# Exploring a minibinder's interface with a bacterial peptidase

The target is a bacterial peptidase, possibly a single domain of it.

Target sequence: MIVKIKHAGLRRFWETEQTKGLNPVWIEKFRRILFALDLAANPTDMDFPGFRLHALKRELAGFYAVDVSGNWRIIFRFEEGNTTDIDLIDYH

Starting binder sequence: MSEEEKEELESRKRAVKVLKVFKKIVKELDKEAKEKGNEEAKELIEKLLKRLEKGIYIYANPNANLGELFEAIAERFVKLIEEVEKVLAQ

Modelled complex:
Amino acid sequence: MIVKIKHAGLRRFWETEQTKGLNPVWIEKFRRILFALDLAANPTDMDFPGFRLHALKRELAGFYAVDVSGNWRIIFRFEEGNTTDIDLIDYH
Amino acid sequence: MSEEEKEELESRKRAVKVLKVFKKIVKELDKEAKEKGNEEAKELIEKLLKRLEKGIYIYANPNANLGELFEAIAERFVKLIEEVEKVLAQ
């Protein structure tokens, strides 16, 4: 279940359906990823075709990522069966 | 309409039908929770109904293609419904 979205644009989109500040090409993928995150209780619940779920390392240890497009990722972590610290980043 | 578009539309219609069945089930559990005064169950049900409404929206739209993912999504809803049933049975 989603507890916290760090990215202001994604948070606004999740709460109000407003898309200002988001790439319009990615809106439907954001919708699918956030819907899945809200239903997830553990990382394996995000292992859908095309998401390319993987764990992050080093400074982002404890986070997972799913693909949006190119190098862009939605990252998140799990805390007590909830998804938190959801962010949109350009990750190399 | 191509065969692929027709198949996608029918897949989405089936997903919406399944989610609406889940919503009916959860509304019956809501009646039981209210009768018992079970506040924990009422809170779980409120969240679950909101998730079902979002799912119905996603699958009702032409661009909301989670068809390959719907079985996994449906399994998550079944687990959430079972959790409500456990709370009501306590």
């Amino acid at each position: 279940m989603i507890v916290k979205i760090k990215h202001a644009g994604l948070r606004r989109f999740w709460e109000t359906e407003q898309t200002k500040g988001l790439n319009p090409v990615w809106i439907e993928k954001f919708r699918r990823i956030l819907f899945a995150l809200d239903l997830a209780a553990n990382p394996t619940d995000m292992d859908f075709p095309g998401f390319r779920l993987h764990a992050l390392k080093r400074e982002l240890a404890g986070f997972y990522a799913v693909d949006v497009s190119g190098n862009w990722r939605i990252i998140f972590r799990f805390e007590e069966g909830n998804t938190t610290d959801i962010d949109l980043i350009d990750y190399h | 309409m191509s065969e692929e578009e027709k198949e996608e539309l029918e897949s989405r219609k089936r997903a919406v039908k399944v989610l609406k069945v889940f919503k009916k089930i959860v509304k019956e559990l809501d009646k039981e929770a209210k009768e018992k005064g079970n506040e924990e169950a009422k809170e779980l049900i409120e969240k679950l109904l909101k998730r079902l409404e979002k799912g119905i929206y996603i699958y009702a739209n032409p661009n909301a293609n989670l068809g390959e993912l719907f079985e996994a999504i449906a399994e998550r809803f079944v687990k959430l419904i079972e959790e409500v049933e456990k709370v009501l049975a306590q």

All structures and binding effects described here are inferred by computation, not measured.

## Y57F, I58L, L66P and L69M

The starting design is the first template. In its second helix, Y57 rests on target R31, and I58 on R31 and F35. Loop residue L66 meets target R32, and L69, in the third helix, meets target F48. What happens when all four change?

Result: The mutant ranks about the same, so the template stays. F57 and L58 keep their predecessors' partners. P66 loses hold of R32, while M69 reaches R32 and A36 as well as F48. Gains and losses may cancel.

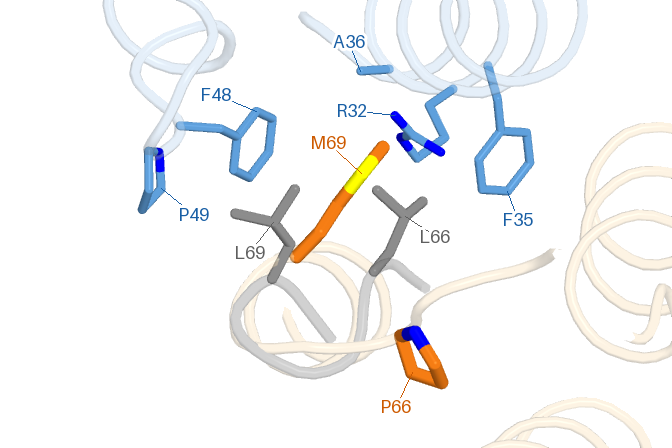
Close-up of L69M and L66P near target R32, F35, A36, F48 and P49, with old side chains gray, new ones orange and target residues blue. These views use one predicted model apiece and draw its polar contacts as dashes; the text goes by what most predictions agree on, which may be fewer bonds.

## L80W

Binder L80, in the third helix, only grazes target M1 and L39. How does tryptophan fare here?

Result: This mutation is expected to hurt and is dropped. No reliable bound arrangement emerges, so the cause is uncertain, though the large ring may not fit.

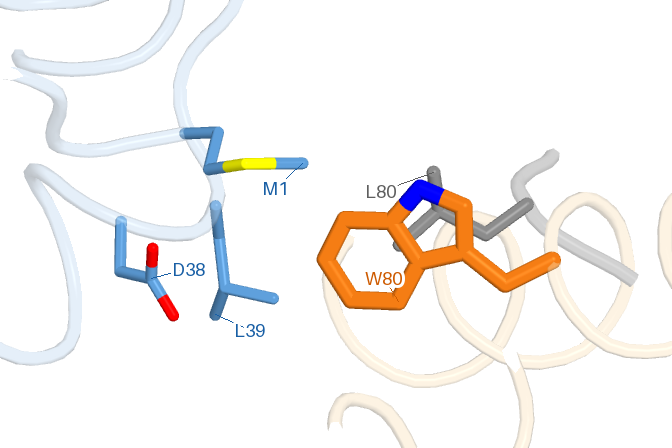
Close-up of L80W with target M1, D38 and L39.

## K54Q and Y57K

Along the binder's second helix, K54 lies against target W14 and F35, and Y57 against R31. What follows from glutamine at 54 and lysine at 57?

Result: The pair ranks far worse and is discarded, with no dependable placement on the target. Lysine near target R31 could be repelled, but either mutation might be responsible.

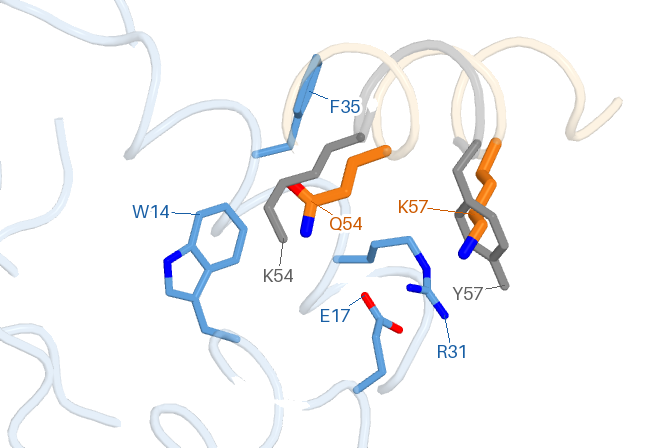
Close-up of K54Q and Y57K with target W14, E17, R31 and F35.

## R51A, K54H, P62D and L69M

Binder R51, in the second helix, touches target M1 and L39 and forms a salt bridge and hydrogen bond with D38. K54 meets target W14 and F35, loop residue P62 has no lasting partner, and L69 meets target F48. How does this combination compare?

Result: It ranks better and becomes the template. A51 gives up the bonds to D38, H54 keeps both aromatic partners, and M69 adds target P49. D62 forms a salt bridge with target R32, despite lying near the like-charged E28, and binder A64 also settles against R32. These contacts may outweigh the lost bridge, although the credit cannot be divided here.

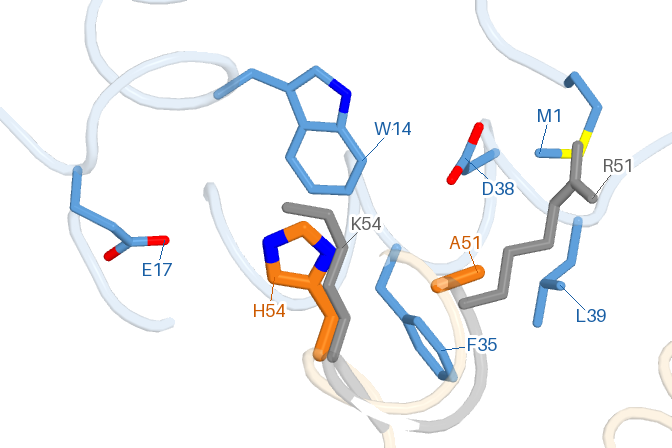
Close-up of R51A and K54H with target M1, W14, E17, F35, D38 and L39.

## K47R, A51I, E68K and F77Y

In the binder's second helix, K47 touches target M1, and A51 brushes F35, D38 and L39. In the third, E68 skims target P49, and F77 sits on F35 and L39. What do these four substitutions do together?

Result: They are expected to hurt badly, and the template stands. The model cannot place the mutant with confidence. Crowding at 51 or a hydroxyl in the nonpolar surroundings of 77 could contribute, but neither is tested alone.

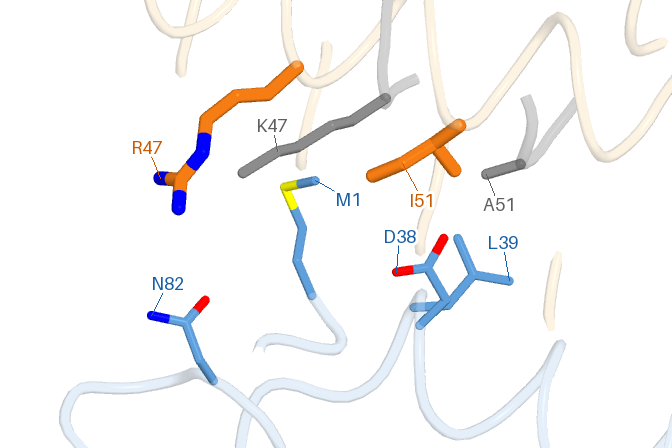
Close-up of A51I and K47R with target M1, D38, L39 and N82.

## D62L

The binder's loop residue D62 pairs with target R32 while pressing against the negative E28. What if leucine, similar in shape but uncharged, takes its place?

Result: The mutant ranks far worse, so aspartate stays. L62 finds no stable partner, and binder A64 leaves R32. The salt bridge seems to be worth more than relief from the nearby like charge.

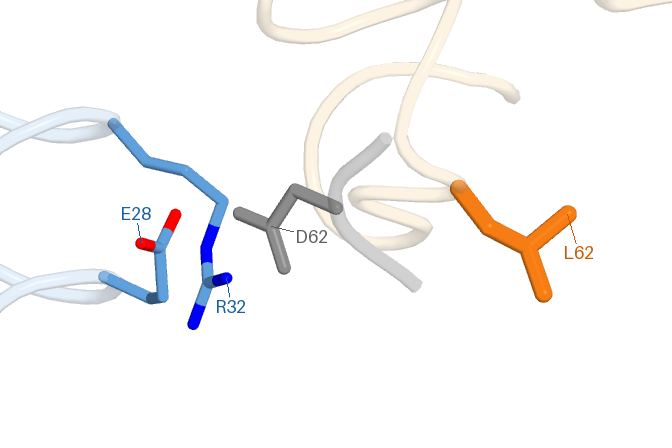
Close-up of D62L with target E28 and R32.

## I73V and K79Q

Both positions lie in the binder's third helix. I73 contacts target F35 and L39, whereas K79 has no regular partner. Do valine and glutamine make a difference?

Result: The ranking is essentially unchanged, and neither is adopted. V73 still reaches both residues, and Q79 reaches none. Binder R76 loses its salt bridge to target D45, which suggests that this bridge is dispensable.

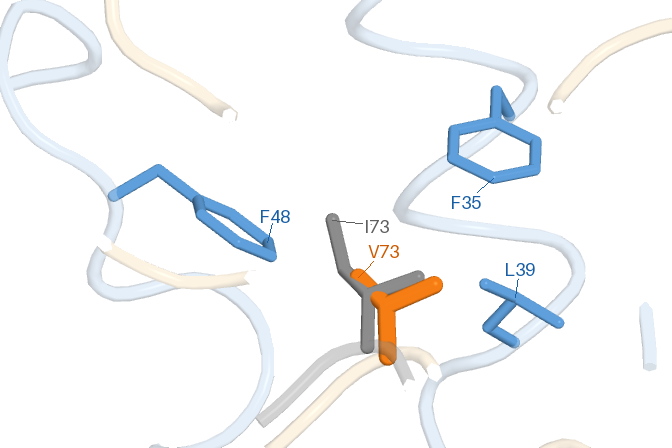
Close-up of I73V with target F35, L39 and F48.

## M69L

Binder M69 lies across target F48 and P49. What does returning to the original leucine do?

Result: The reversal is expected to hurt, and methionine remains. L69 touches F48 but misses P49. Methionine's longer, flexible side chain probably fits this surface more closely, at least in this template.

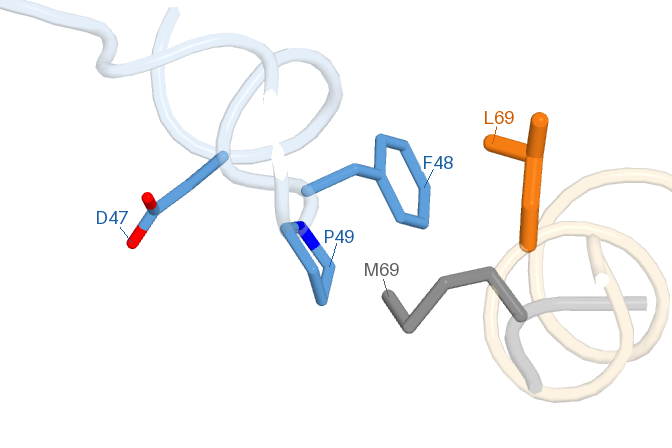
Close-up of M69L with target D47, F48 and P49.

## L48I and N65D

Binder L48, in the second helix, has only a glancing contact with target M1, and loop residue N65 has no consistent one. How do isoleucine and aspartate compare?

Result: This mutant ranks better and takes over as the template. I48 still just grazes M1, while D65 edges up to target R32, P49, G50 and F51. A negative charge near R32 may be useful, but such faint contacts explain little, and the mutations are not separated.

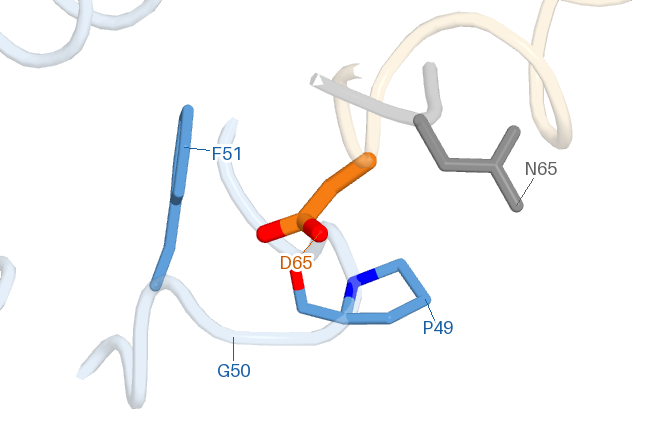
Close-up of N65D with target P49, G50 and F51.

## N63S

N63, in the same binder loop, makes no persistent contact with the target. What comes of the smaller serine?

Result: The mutation is expected to help and is carried forward. S63 hydrogen-bonds to target E28 through both its side chain and its backbone. Binder D62 nestles against E28 and R32, and A72 meets target F48, while L66 and I73 give up some aromatic contacts. Serine's short hydroxyl-bearing side chain probably lets the loop approach the carboxylate closely enough to anchor there.

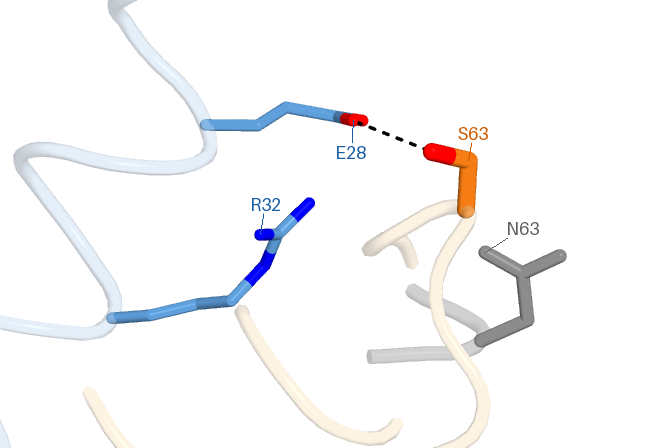
Close-up of N63S with target E28 and R32.

## F77E

Binder F77 covers target F35 and L39 from the third helix. What happens with glutamate there?

Result: A far worse ranking rules this mutant out. E77 makes no lasting contact, the binder shifts on the target, and S63 loses its bonds to E28. New contacts, including binder K50 with target W14, do not compensate. A charged group is probably too costly to bury against this hydrophobic patch.

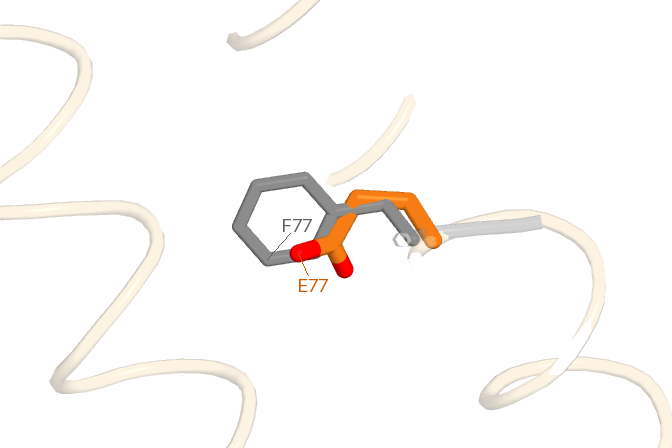
Close-up of F77E, with the previous binder overlaid on the mutant's pose and no target residue near enough to be drawn.

## Y57E, D62A, E68M and I73T

In the template, Y57 leans on target R31, D62 bridges to R32, E68 brushes P49, and I73 meets F35 and L39. What is the effect of replacing all four?

Result: The set is expected to hurt severely and is not kept. No convincing complex is predicted. Losing the charge at 62 fits the earlier D62L outcome, and threonine brings polarity to a hydrophobic site, but no single cause is established.

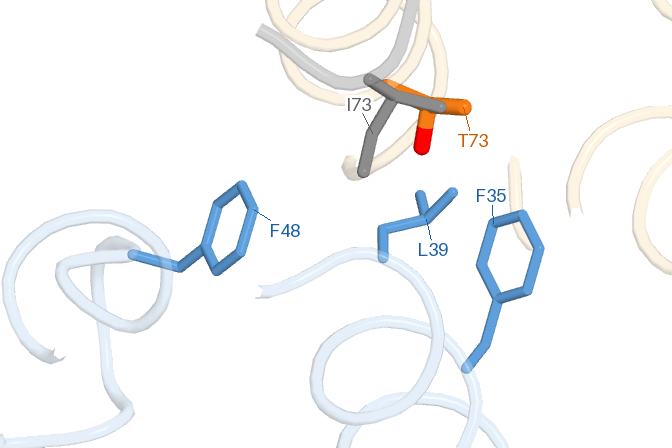
Close-up of I73T with target F35, L39 and F48.

## A51T and N61S

Both sit in the binder's second helix, where A51 lightly touches target F35, D38 and L39, and N61 lightly touches E28. How do two hydroxyl side chains fare?

Result: The mutant ranks worse, leaving the template in place. T51 fits against all three neighbours and hydrogen-bonds to D38, and binder D65 gains salt bridges to target K29 and R32. However, S61 loses touch with E28, and D62 no longer rests against E28 or R32. The disturbed loop may cost more than the new bonds provide.

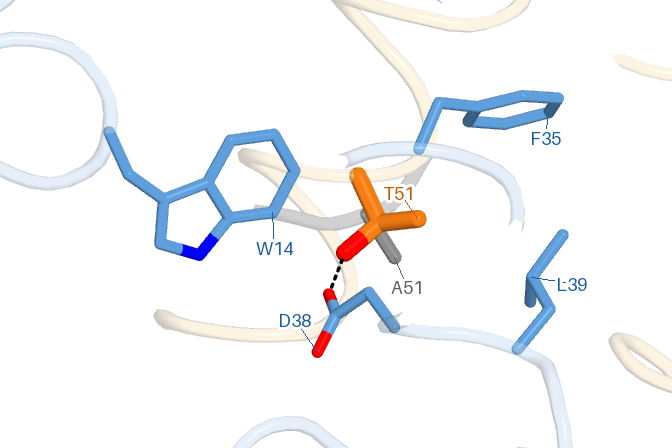
Close-up of A51T with target W14, F35, D38 and L39.

## A51S, E68L, R76K and L80M

Binder A51 sits near target F35, D38 and L39, and E68 near P49. Further along the third helix, R76 rests on target L39 and hydrogen-bonds to its backbone, while L80 touches M1. Where does this combination rank?

Result: It ranks far worse and is set aside. Each new residue finds partners on the target: S51 bonds to D38, L68 meets F35, F48 and F51, K76 bridges to D45, and M80 adds L39. Yet binder D62 moves off target E28, and S63 loses its backbone bond to it. Again, gains elsewhere may come at the loop's expense.

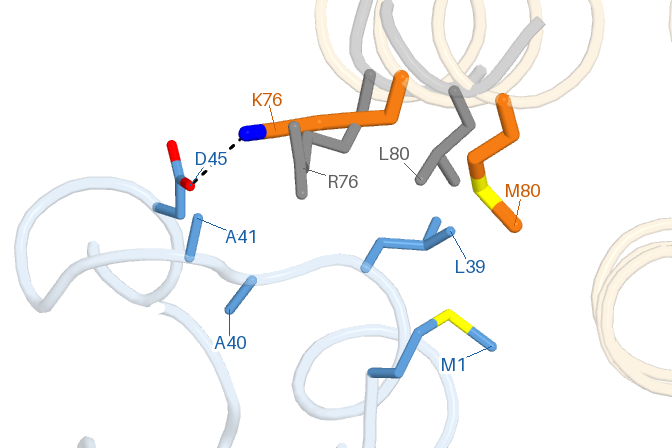
Close-up of R76K and L80M with target M1, L39, A40, A41 and D45.

## E68Y

Binder E68, early in the third helix, only skims target P49. What does tyrosine do in its place?

Result: Tyrosine is expected to help, and this mutant becomes the template. Y68 lies against both F48 and P49 of the target. A flat ring plausibly suits these aromatic and proline surfaces better than a carboxylate does. The earlier lysine, methionine and leucine at 68 came with other mutations, so their own effects remain unknown.

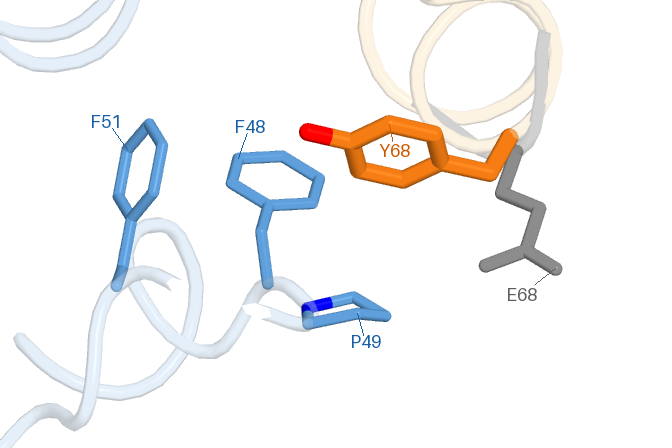
Close-up of E68Y with target F48, P49 and F51.

## I73V

Binder I73 still sits against target F35 and L39. What does valine do on its own in this template?

Result: Little change is expected, and isoleucine is retained. V73 keeps both contacts, so the extra carbon seems to matter little.

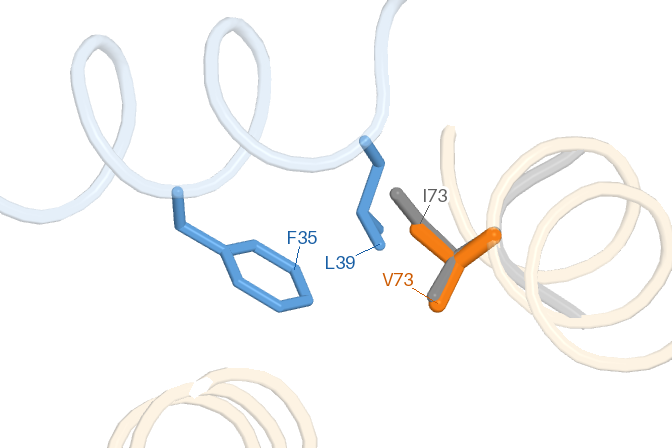
Close-up of I73V with target F35 and L39.

## The final design

The best design is the E68Y mutant, which also carries L48I, R51A, K54H, P62D, N63S, N65D and L69M. It ranks far better than the start, and its interface is predicted with confidence.

Final binder sequence: MSEEEKEELESRKRAVKVLKVFKKIVKELDKEAKEKGNEEAKELIEKILKALEHGIYIYANDSADLGYMFEAIAERFVKLIEEVEKVLAQ

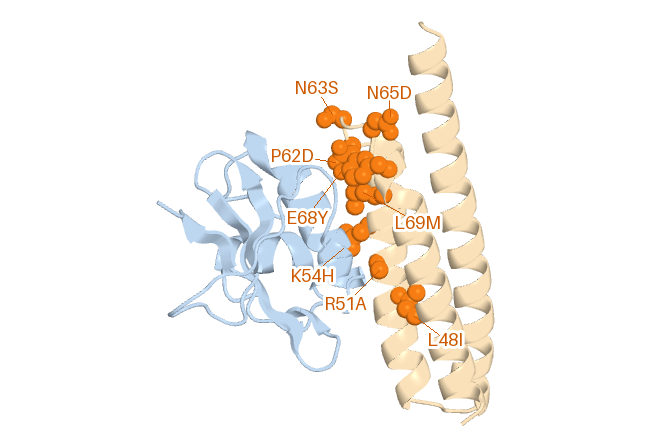
The whole final complex, with the target pale blue, the binder pale orange and side chains that differ from the start as orange spheres.

## What this target wants from a binder

The predictions favor hydrophobic cover for target F35 and L39, supplied by binder I58, F77 and either isoleucine or valine at 73. Target F48 and P49 offer another nonpolar surface, where tyrosine at 68 outranks glutamate and methionine at 69 outranks leucine.

At target E28 and R32, the predictions favor a polar binder loop, with aspartate at 62 for the salt bridge and serine at 63 for hydrogen bonds. Binder H54 against target W14 and Y57 against R31 also belong to the modelled interface, though neither is tested alone.

The predictions argue against glutamate at binder position 77, leucine at 62 and tryptophan at 80. They also urge caution with charges at 57 and replacements for A51, although that evidence comes from combined mutations. Extra contacts do not guarantee stronger predicted binding: the mutants that gain them while loosening the loop's hold on target E28 rank worse.